A nanobody against an actinomycete thioredoxin, mutation by mutation

We start with a nanobody of 126 residues, modelled against a thioredoxin from Actinomycetes, with its CDR2 and CDR3 loops making most of the contact. Every structure and every effect on binding here is inferred by computation, and none has been observed in an experiment.

The target sequence, which may be one domain of the protein, is: MPDDTAGLIELRAEDFEDVLAGNDFLVINFGASWCGPCRAFRTAYTDTADENRDITFALVDVEKQPELRTAFDVEAIPKIAVLRGGALVFAHEGALPEEALQDVLRQVRELDVEELRRAAAASRA

The starting nanobody is: EVQLVESGGGLVQAGDSLRLSCTASGRTSSIFLMAWFRQAPGKEREFVSVIRVSNGRTDYADSVRGRFSISADSAKNTVYLQMNSLKPEDTAVYYCAVTLDSGGVIGVPGLLNYHWGQGTQVTVSS

Structure prediction before any mutation:
């Protein structure tokens, strides 16, 4: 799948539901091509993705994806959202150092995924 | 379930304004996004505008930005699309759409799984 970089997927509104259903551990980086801080953050994001190949890392261009921008209430970019078991467990506006992003992911790995899935399913009912 | 009824479509001349309405009924307590899409003859359905009910944040397709305005009355489960400076290119069937928030846990499957209305025709003659 040729997208912006190897190991990263380009996420669009039309494929969001399928990607979420197929990826129990998903990280989304909201950005735009004109955004300097987003470009500067890309190295930390890519390096983190390379070190966590069991996690799906996605990119959203907020200029091209107004539905996703609105759904995730993106006010400032870059924005990082982490989804685990179908639940949004972390959101942060602003770039993160690689070590901070790795620490967030380590904490998310410790979450009880079955409890998150139950909570997410119950909320939809 | 949720049911959507659009109204306000019609035939107008270029430069005119129209205001579309869409009222949701049924299981409306968890409406998350309210949106408008449109489909011109021979084309695929395209995004027009969206509003996030919880905070009123809006967004628009570039082709309508500055001319169209979305708003919502969450007490009435109603979304509006004010369409100004209409052009023949705006001719389409306009569809109201909503998504539902399952509550407590944000990011659950179905976040962009729209429920659709039957549509209302807008025709803009030159």
């Amino acid at each position: 799948m040729p997208d912006d970089t190897a190991g990263l997927i380009e996420l669009r509104a039309e494929d969001f539901e399928d990607v979420l259903a197929g990826n129990d551990f998903l990280v989304i980086n909201f950005g735009a091509s004109w955004c300097g801080p987003c470009r500067a953050f890309r190295t930390a994001y890519t390096d983190t993705a390379d070190e966590n190949r069991d996690i799906t890392f996605a990119l959203v261009d907020v200029e091209k994806q107004p539905e996703l921008r609105t759904a995730f209430d993106v006010e400032a970019i870059p924005k990082i959202a982490v989804l685990r078991g179908g639940a949004l467990v972390f959101a942060h506006e602003g770039a993160l150092p690689e070590e901070a992003l790795q620490d967030v992911l380590r904490q998310v790995r410790e979450l009880d995924v079955e409890e998150l899935r139950r909570a997410a399913a119950a909320s939809r009912a | 379930e949720v049911q959507l009824v659009e109204s306000g479509g019609g035939l107008v001349q270029a430069g005119d304004s129209l205001r579309l309405s869409c009222t949701a009924s049924g299981r409306t307590s968890s409406i998350f996004l309210m949106a408008w899409f449109r489909q011109a003859p021979g084309k695929e359905r395209e995004f027009v505008s969206v509003i996030r009910v919880s905070n009123g944040r809006t967004d628009y397709a570039d082709s309508v930005r500055g001319r169209f305005s979305i708003s919502a009355d969450s007490a009435k489960n109603t979304v509006y699309l004010q369409m100004n400076s209409l052009k023949p290119e705006d001719t389409a069937v306009y569809y109201c759409a909503v998504t539902l928030d399952s509550g407590g846990v944000i990011g659950v499957p179905g976040l962009l799984n729209y429920h659709w209305g039957q549509g209302t025709q807008v025709t803009v003659s030159s």

Residues are numbered sequentially along each chain, without an antibody numbering scheme. The binder's CDR1, CDR2 and framework residue Phe47 meet the target from Pro66 to Glu75, a helix and the loop after it. CDR3 lies across the target's helix bearing Phe16 and Glu17, the stretch from Gly86 to Leu88, and the C-terminal helix. Each design carries one mutation and is compared with the parent sequence, meaning the best design so far.

We begin in CDR2, with tryptophan in place of Arg52, and predicted binding drops sharply. The binder's arginine hydrogen-bonds to the backbone of target Ala71 and rests against Asp73. The mutant yields no reliable model of the complex, so we have no new contacts to read. A rigid, uncharged ring is plausibly a poor substitute for a flexible donor beside an acidic loop.

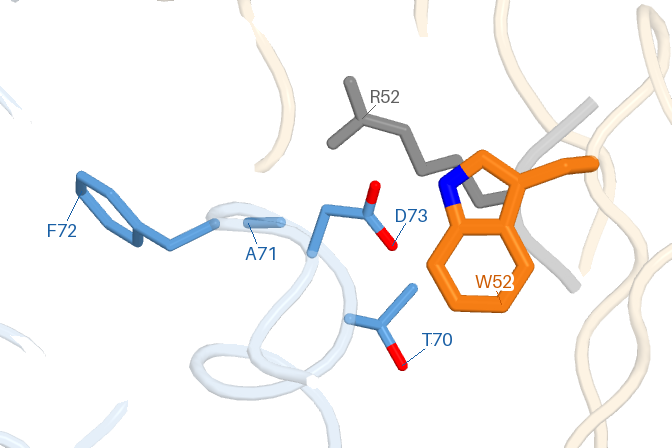
Tryptophan in place of Arg52 near target Thr70 to Asp73, with the old side chain gray, the new one orange and target residues blue. These views use one predicted model apiece and draw its polar contacts as dashes; the text counts only contacts that most of the models share.

Moving to CDR3, there is reason to expect that leucine in place of Val108 makes binding neither stronger nor weaker. Valine touches target Ala120, while leucine lies against Leu83 and Gly86, and both make the same backbone hydrogen bond with Gly86. Elsewhere, the binder's Arg57 gains a hydrogen bond to the backbone of Val74, and its Ser102 loses touch with Ser123. It looks like an even trade, and we keep valine.

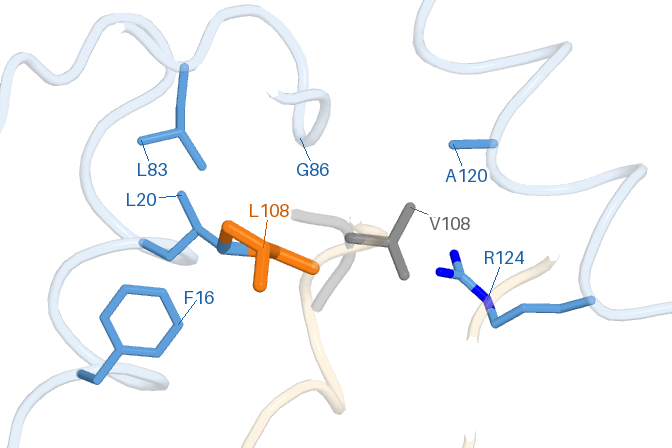
Leucine in place of Val108, with target Phe16, Leu20, Leu83, Gly86, Ala120 and Arg124.

When leucine is modelled in place of Asn55, the complex is strongly destabilized. This CDR2 asparagine hydrogen-bonds to target Asp73, and without it no trustworthy pose emerges. Leucine is similar in size but has no polar group, so it probably leaves the carboxylate short of a partner.

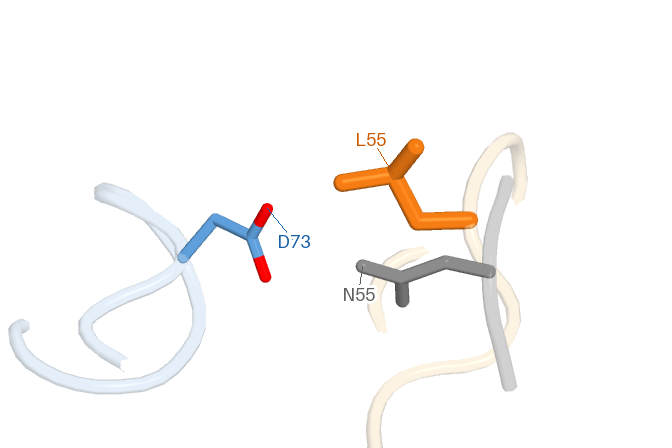
Leucine in place of Asn55, beside target Asp73.

A quick look at lysine in place of Leu111: it seems to hurt predicted binding badly. The binder's leucine sits against target Phe16, and its backbone hydrogen-bonds to Glu17. You might think lysine would welcome that glutamate, but the binder cannot be placed with confidence. The likely difficulty is bringing a charge onto a hydrophobic surface.

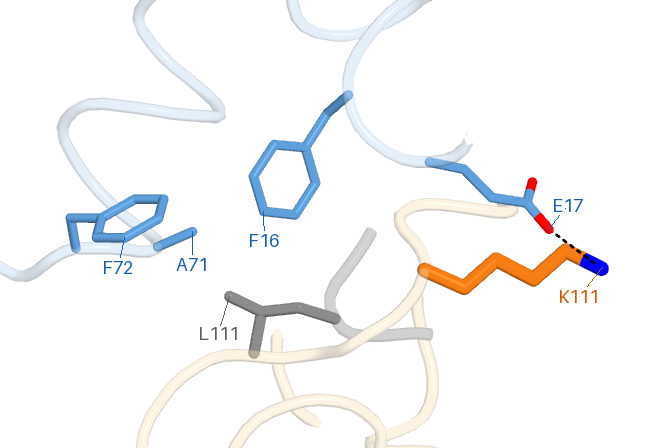
Lysine in place of Leu111, with target Phe16, Glu17, Ala71 and Phe72.

Next door, histidine in place of Gly110 is predicted to reduce affinity relative to the parent sequence. Glycine hydrogen-bonds to target Glu17 through its backbone. Histidine reaches target Arg124 but gives up that bond, which suggests that a side chain here disturbs the way the loop meets the glutamate.

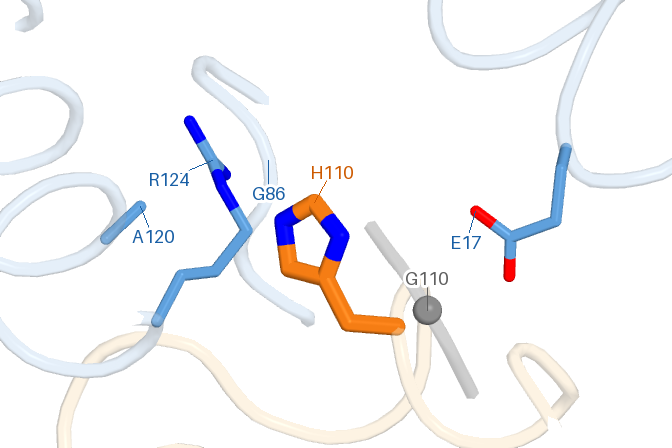
Histidine in place of Gly110, with target Glu17, Gly86, Ala120 and Arg124.

With tyrosine in place of Gly107, predicted binding rises. This CDR3 glycine only grazes target Gly86, Ala87 and Leu88. Tyrosine packs against Gly86, Ala120 and Arg124 and hydrogen-bonds to that arginine, although the binder's Ser102 loses its contact with Ser123. The ring appears to fill unused space beside the C-terminal helix. This design becomes the parent sequence, and Tyr107 is carried forward.

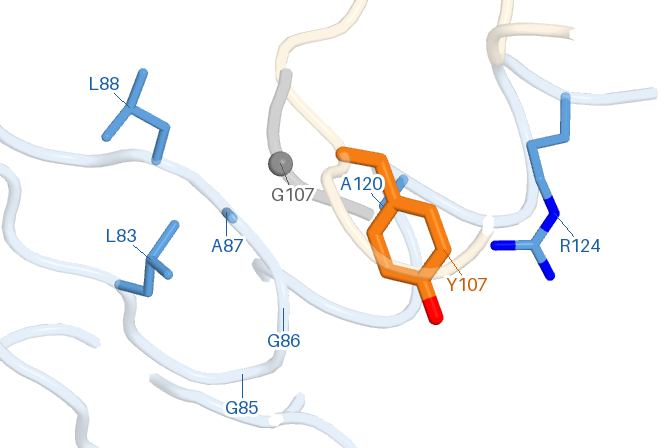
Tyrosine in place of Gly107, with target Leu83, Gly85 to Leu88, Ala120 and Arg124.

On that background, we can expect histidine in place of Leu112 to make binding much weaker. The binder's leucine nestles among target Ala13, Phe16 and Leu68, with its backbone bonded to Glu17. The histidine design has no dependable pose. A flat, polar ring presumably suits this greasy pocket far less well than a branched hydrocarbon.

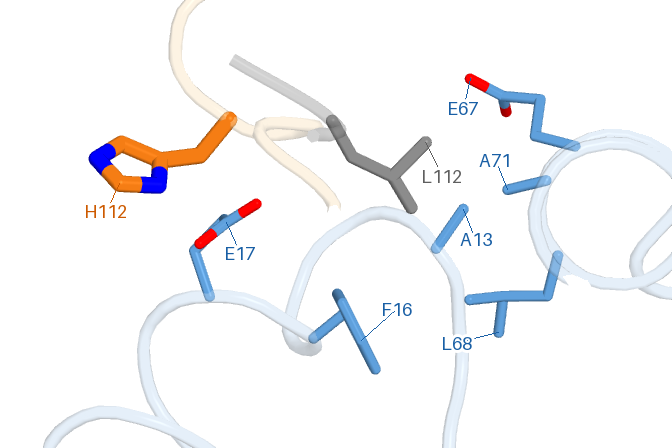
Histidine in place of Leu112, laid onto the earlier design's pose, with target Ala13, Phe16, Glu17, Glu67, Leu68 and Ala71.

Modelling glutamate in place of Gly110 destabilizes the complex severely. The glutamate forms a salt bridge with target Arg124, and the binder's Val108 picks up Phe72. But the backbone hydrogen bonds to target Glu17 disappear at binder positions 110, 111 and 112, as does the contact from Asn113. As with histidine, reaching Arg124 comes at the expense of Glu17, and repulsion between the glutamates may add to the cost.

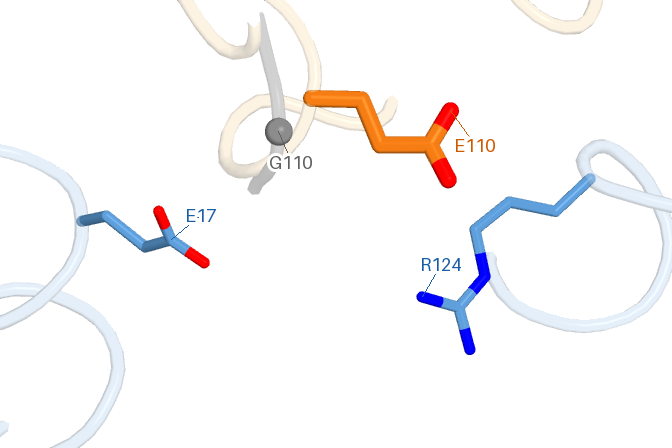
Glutamate in place of Gly110, with target Glu17 and Arg124.

Back in CDR2, tryptophan in place of Arg57 looks very damaging to predicted binding. The binder's arginine forms salt bridges with target Asp73 and Glu75, and the mutant gives no convincing arrangement of the complex. Lost charge, added bulk or both could be responsible.

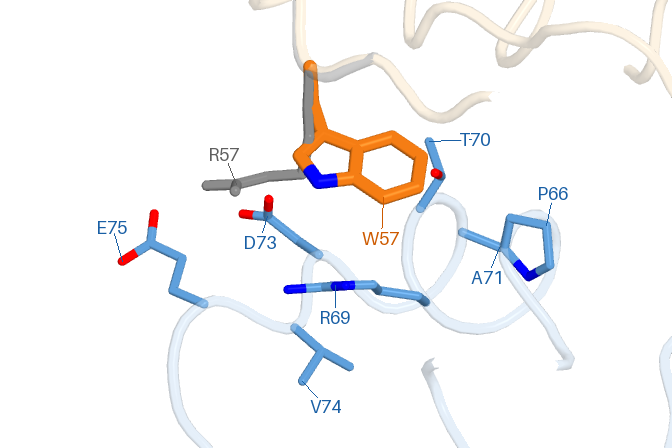
Tryptophan in place of Arg57, laid onto the earlier design's pose, with target Pro66, Arg69 to Ala71 and Asp73 to Glu75.

Serine in place of Arg52 is predicted to reduce affinity greatly against the parent sequence. Arginine supplies the hydrogen bond to the backbone of target Ala71, and serine is probably too short to do so, though the pose is too uncertain to check. Since a small residue fares as poorly as tryptophan, bulk alone cannot explain this position.

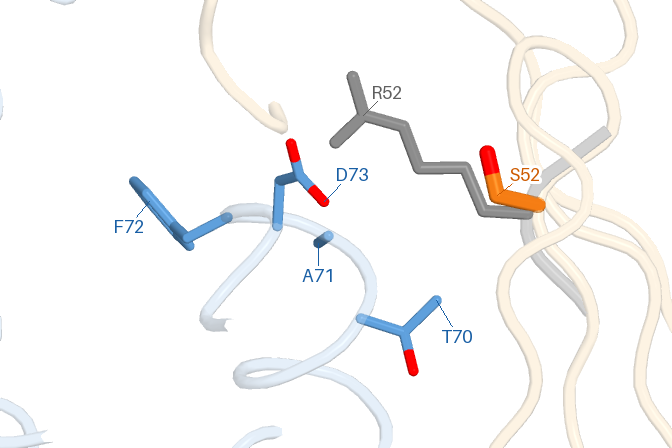
Serine in place of Arg52, with target Thr70 to Asp73.

Given lysine in place of Arg57, predicted binding stays about level. The salt bridges with target Asp73 and Glu75 go, but lysine lies against Thr70 and Asp73 and hydrogen-bonds to the backbone of Val74. Set beside tryptophan, this suggests that a long, flexible, positive side chain matters more than those particular bridges. With nothing clearly gained, arginine stays.

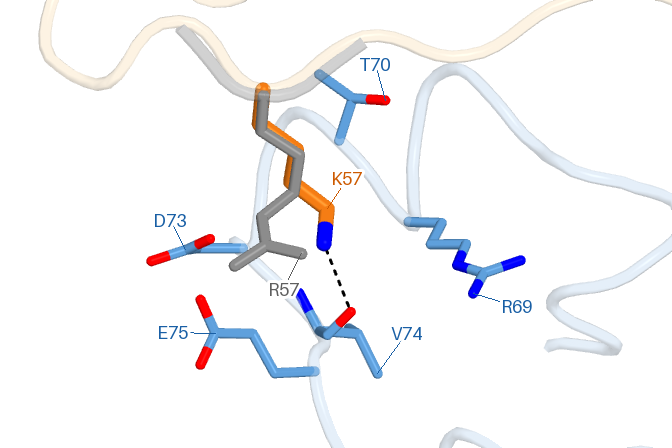
Lysine in place of Arg57, with target Arg69, Thr70 and Asp73 to Glu75.

Asparagine in place of Arg52 is expected to make binding weaker. The hydrogen bond to the backbone of target Ala71 gives way to one with the backbone of Thr70. That substitute may be why the loss is milder than with serine or tryptophan, but none of them seems to match arginine's reach and charge.

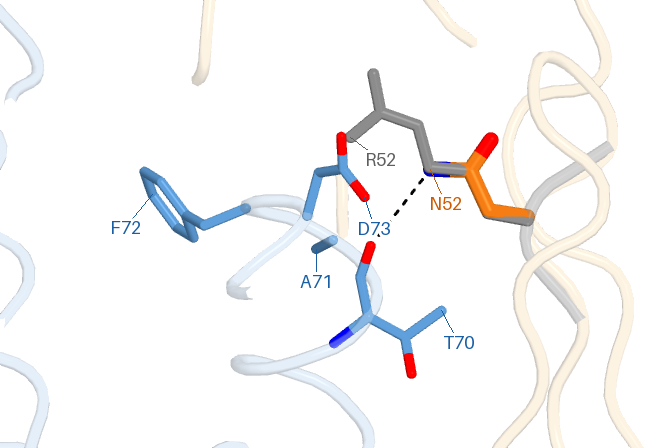
Asparagine in place of Arg52, with target Thr70 to Asp73.

When threonine is modelled in place of Asn113, the complex is stabilized. The CDR3 asparagine rests on target Glu17, whereas threonine hardly touches it, and over in CDR2, Arg57 gains contact with target Thr70. These contacts do not really explain the improvement; perhaps the branched side chain steadies the loop. The parent sequence now carries both Tyr107 and Thr113.

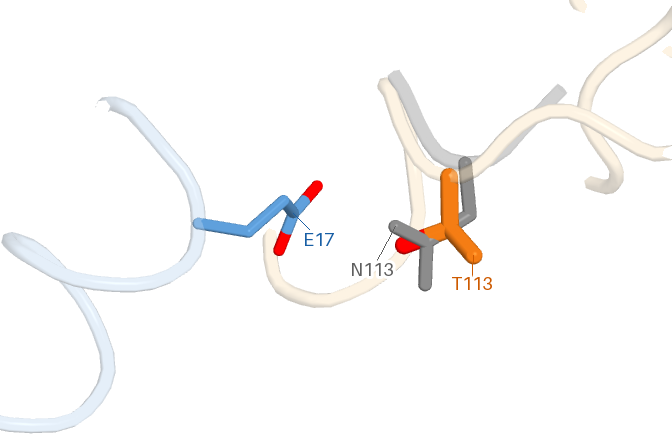
Threonine in place of Asn113, beside target Glu17.

Turning to CDR1, methionine in place of Phe32 seems to hurt predicted binding. Either side chain sits on target Ala71. With methionine, the binder's Leu33 gains contact with Thr70, and Arg52 with Thr70 and Asp73, while Arg57 loses Thr70 and Tyr107 loses Gly86. That mixed picture gives no clear cause, though a rigid ring may seat this edge better than a flexible chain.

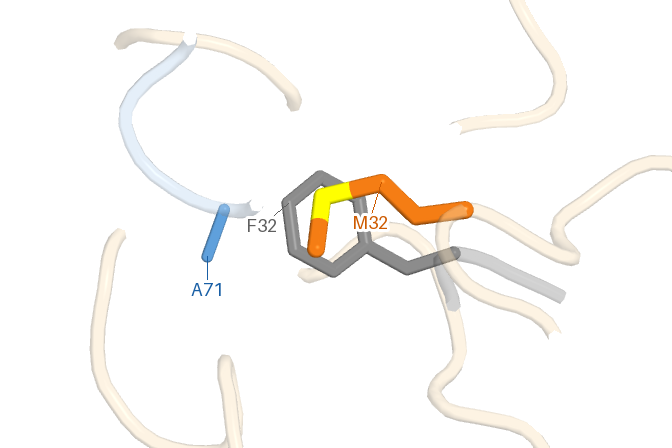
Methionine in place of Phe32, beside target Ala71.

Compared with the parent sequence, histidine in place of Asp59 is predicted to lower affinity. The CDR2 aspartate touches target Pro66 and forms a salt bridge with Arg69. Histidine keeps Pro66, and both packs against and hydrogen-bonds to Arg69 and Thr70, while the binder's Arg57 loses its contact with Thr70. The added contacts apparently do not make up for the lost charge pair.

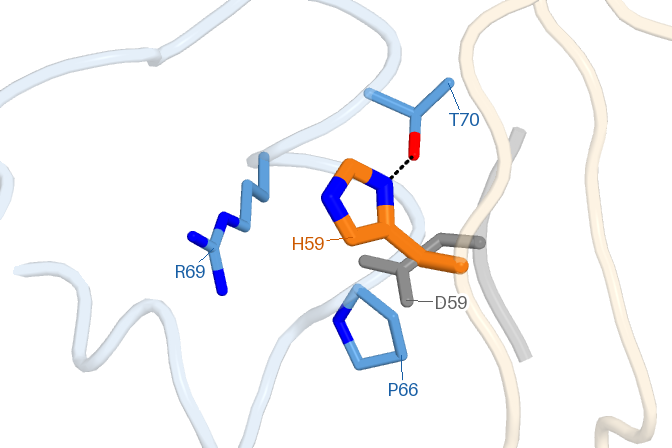
Histidine in place of Asp59, with target Pro66, Arg69 and Thr70.

With glutamate in place of Ser102, predicted binding holds roughly steady. The CDR3 serine just brushes target Arg124, and glutamate lies against it without forming a salt bridge. This position probably sits too far toward the rim to contribute much, and we keep serine.

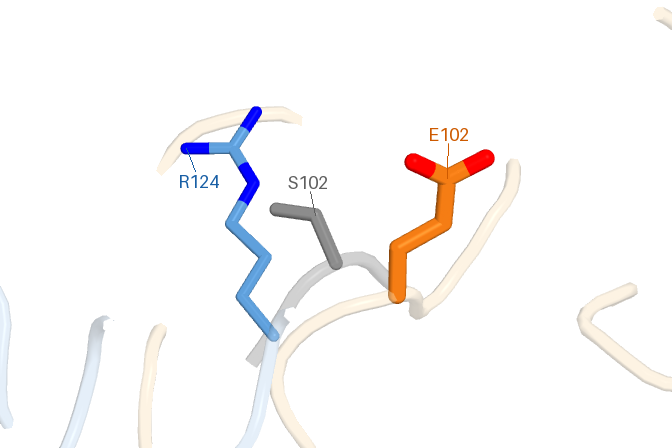
Glutamate in place of Ser102, beside target Arg124.

The best design overall, then, has tyrosine in place of Gly107 and threonine in place of Asn113. It is predicted to bind better than the starting nanobody, with moderate confidence in the modelled interface.

Its sequence is: EVQLVESGGGLVQAGDSLRLSCTASGRTSSIFLMAWFRQAPGKEREFVSVIRVSNGRTDYADSVRGRFSISADSAKNTVYLQMNSLKPEDTAVYYCAVTLDSGGVIYVPGLLTYHWGQGTQVTVSS

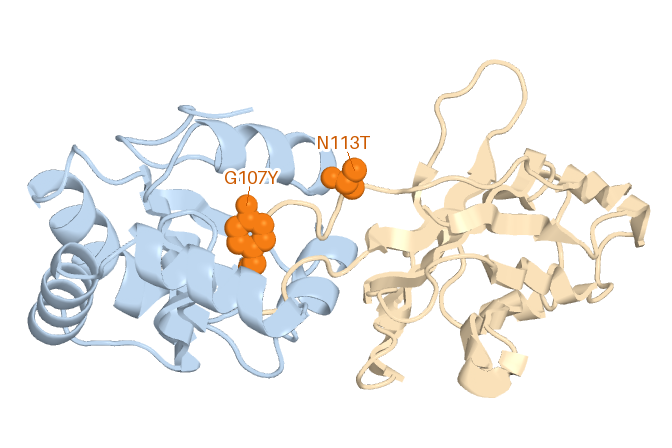
The whole final complex, with the target pale blue, the binder pale orange and the side chains that differ from the start as orange spheres.

So what does this target want from a binder? Along its surface from Pro66 to Glu75, the predictions favor a polar, charge-matched CDR2: arginine at 52 for the backbone of Ala71, asparagine at 55 for Asp73, arginine or lysine at 57 by the acidic loop, and aspartate at 59 opposite Arg69. Beside them, phenylalanine is preferred to methionine at binder position 32.

In CDR3, they favor leucines at 111 and 112 by the hydrophobic patch around target Phe16, and glycine at 110, so that the backbone can hold Glu17. Tyrosine at 107 covers the space by target Gly86 and Ala120, valine or leucine serves at 108, and threonine is preferred to asparagine at 113, for reasons that remain unclear. They argue against hydrophobic replacements facing the acidic loop, shorter side chains at 52, polar or charged residues at 111 and 112, and any reach toward target Arg124 that costs the backbone its grip on Glu17.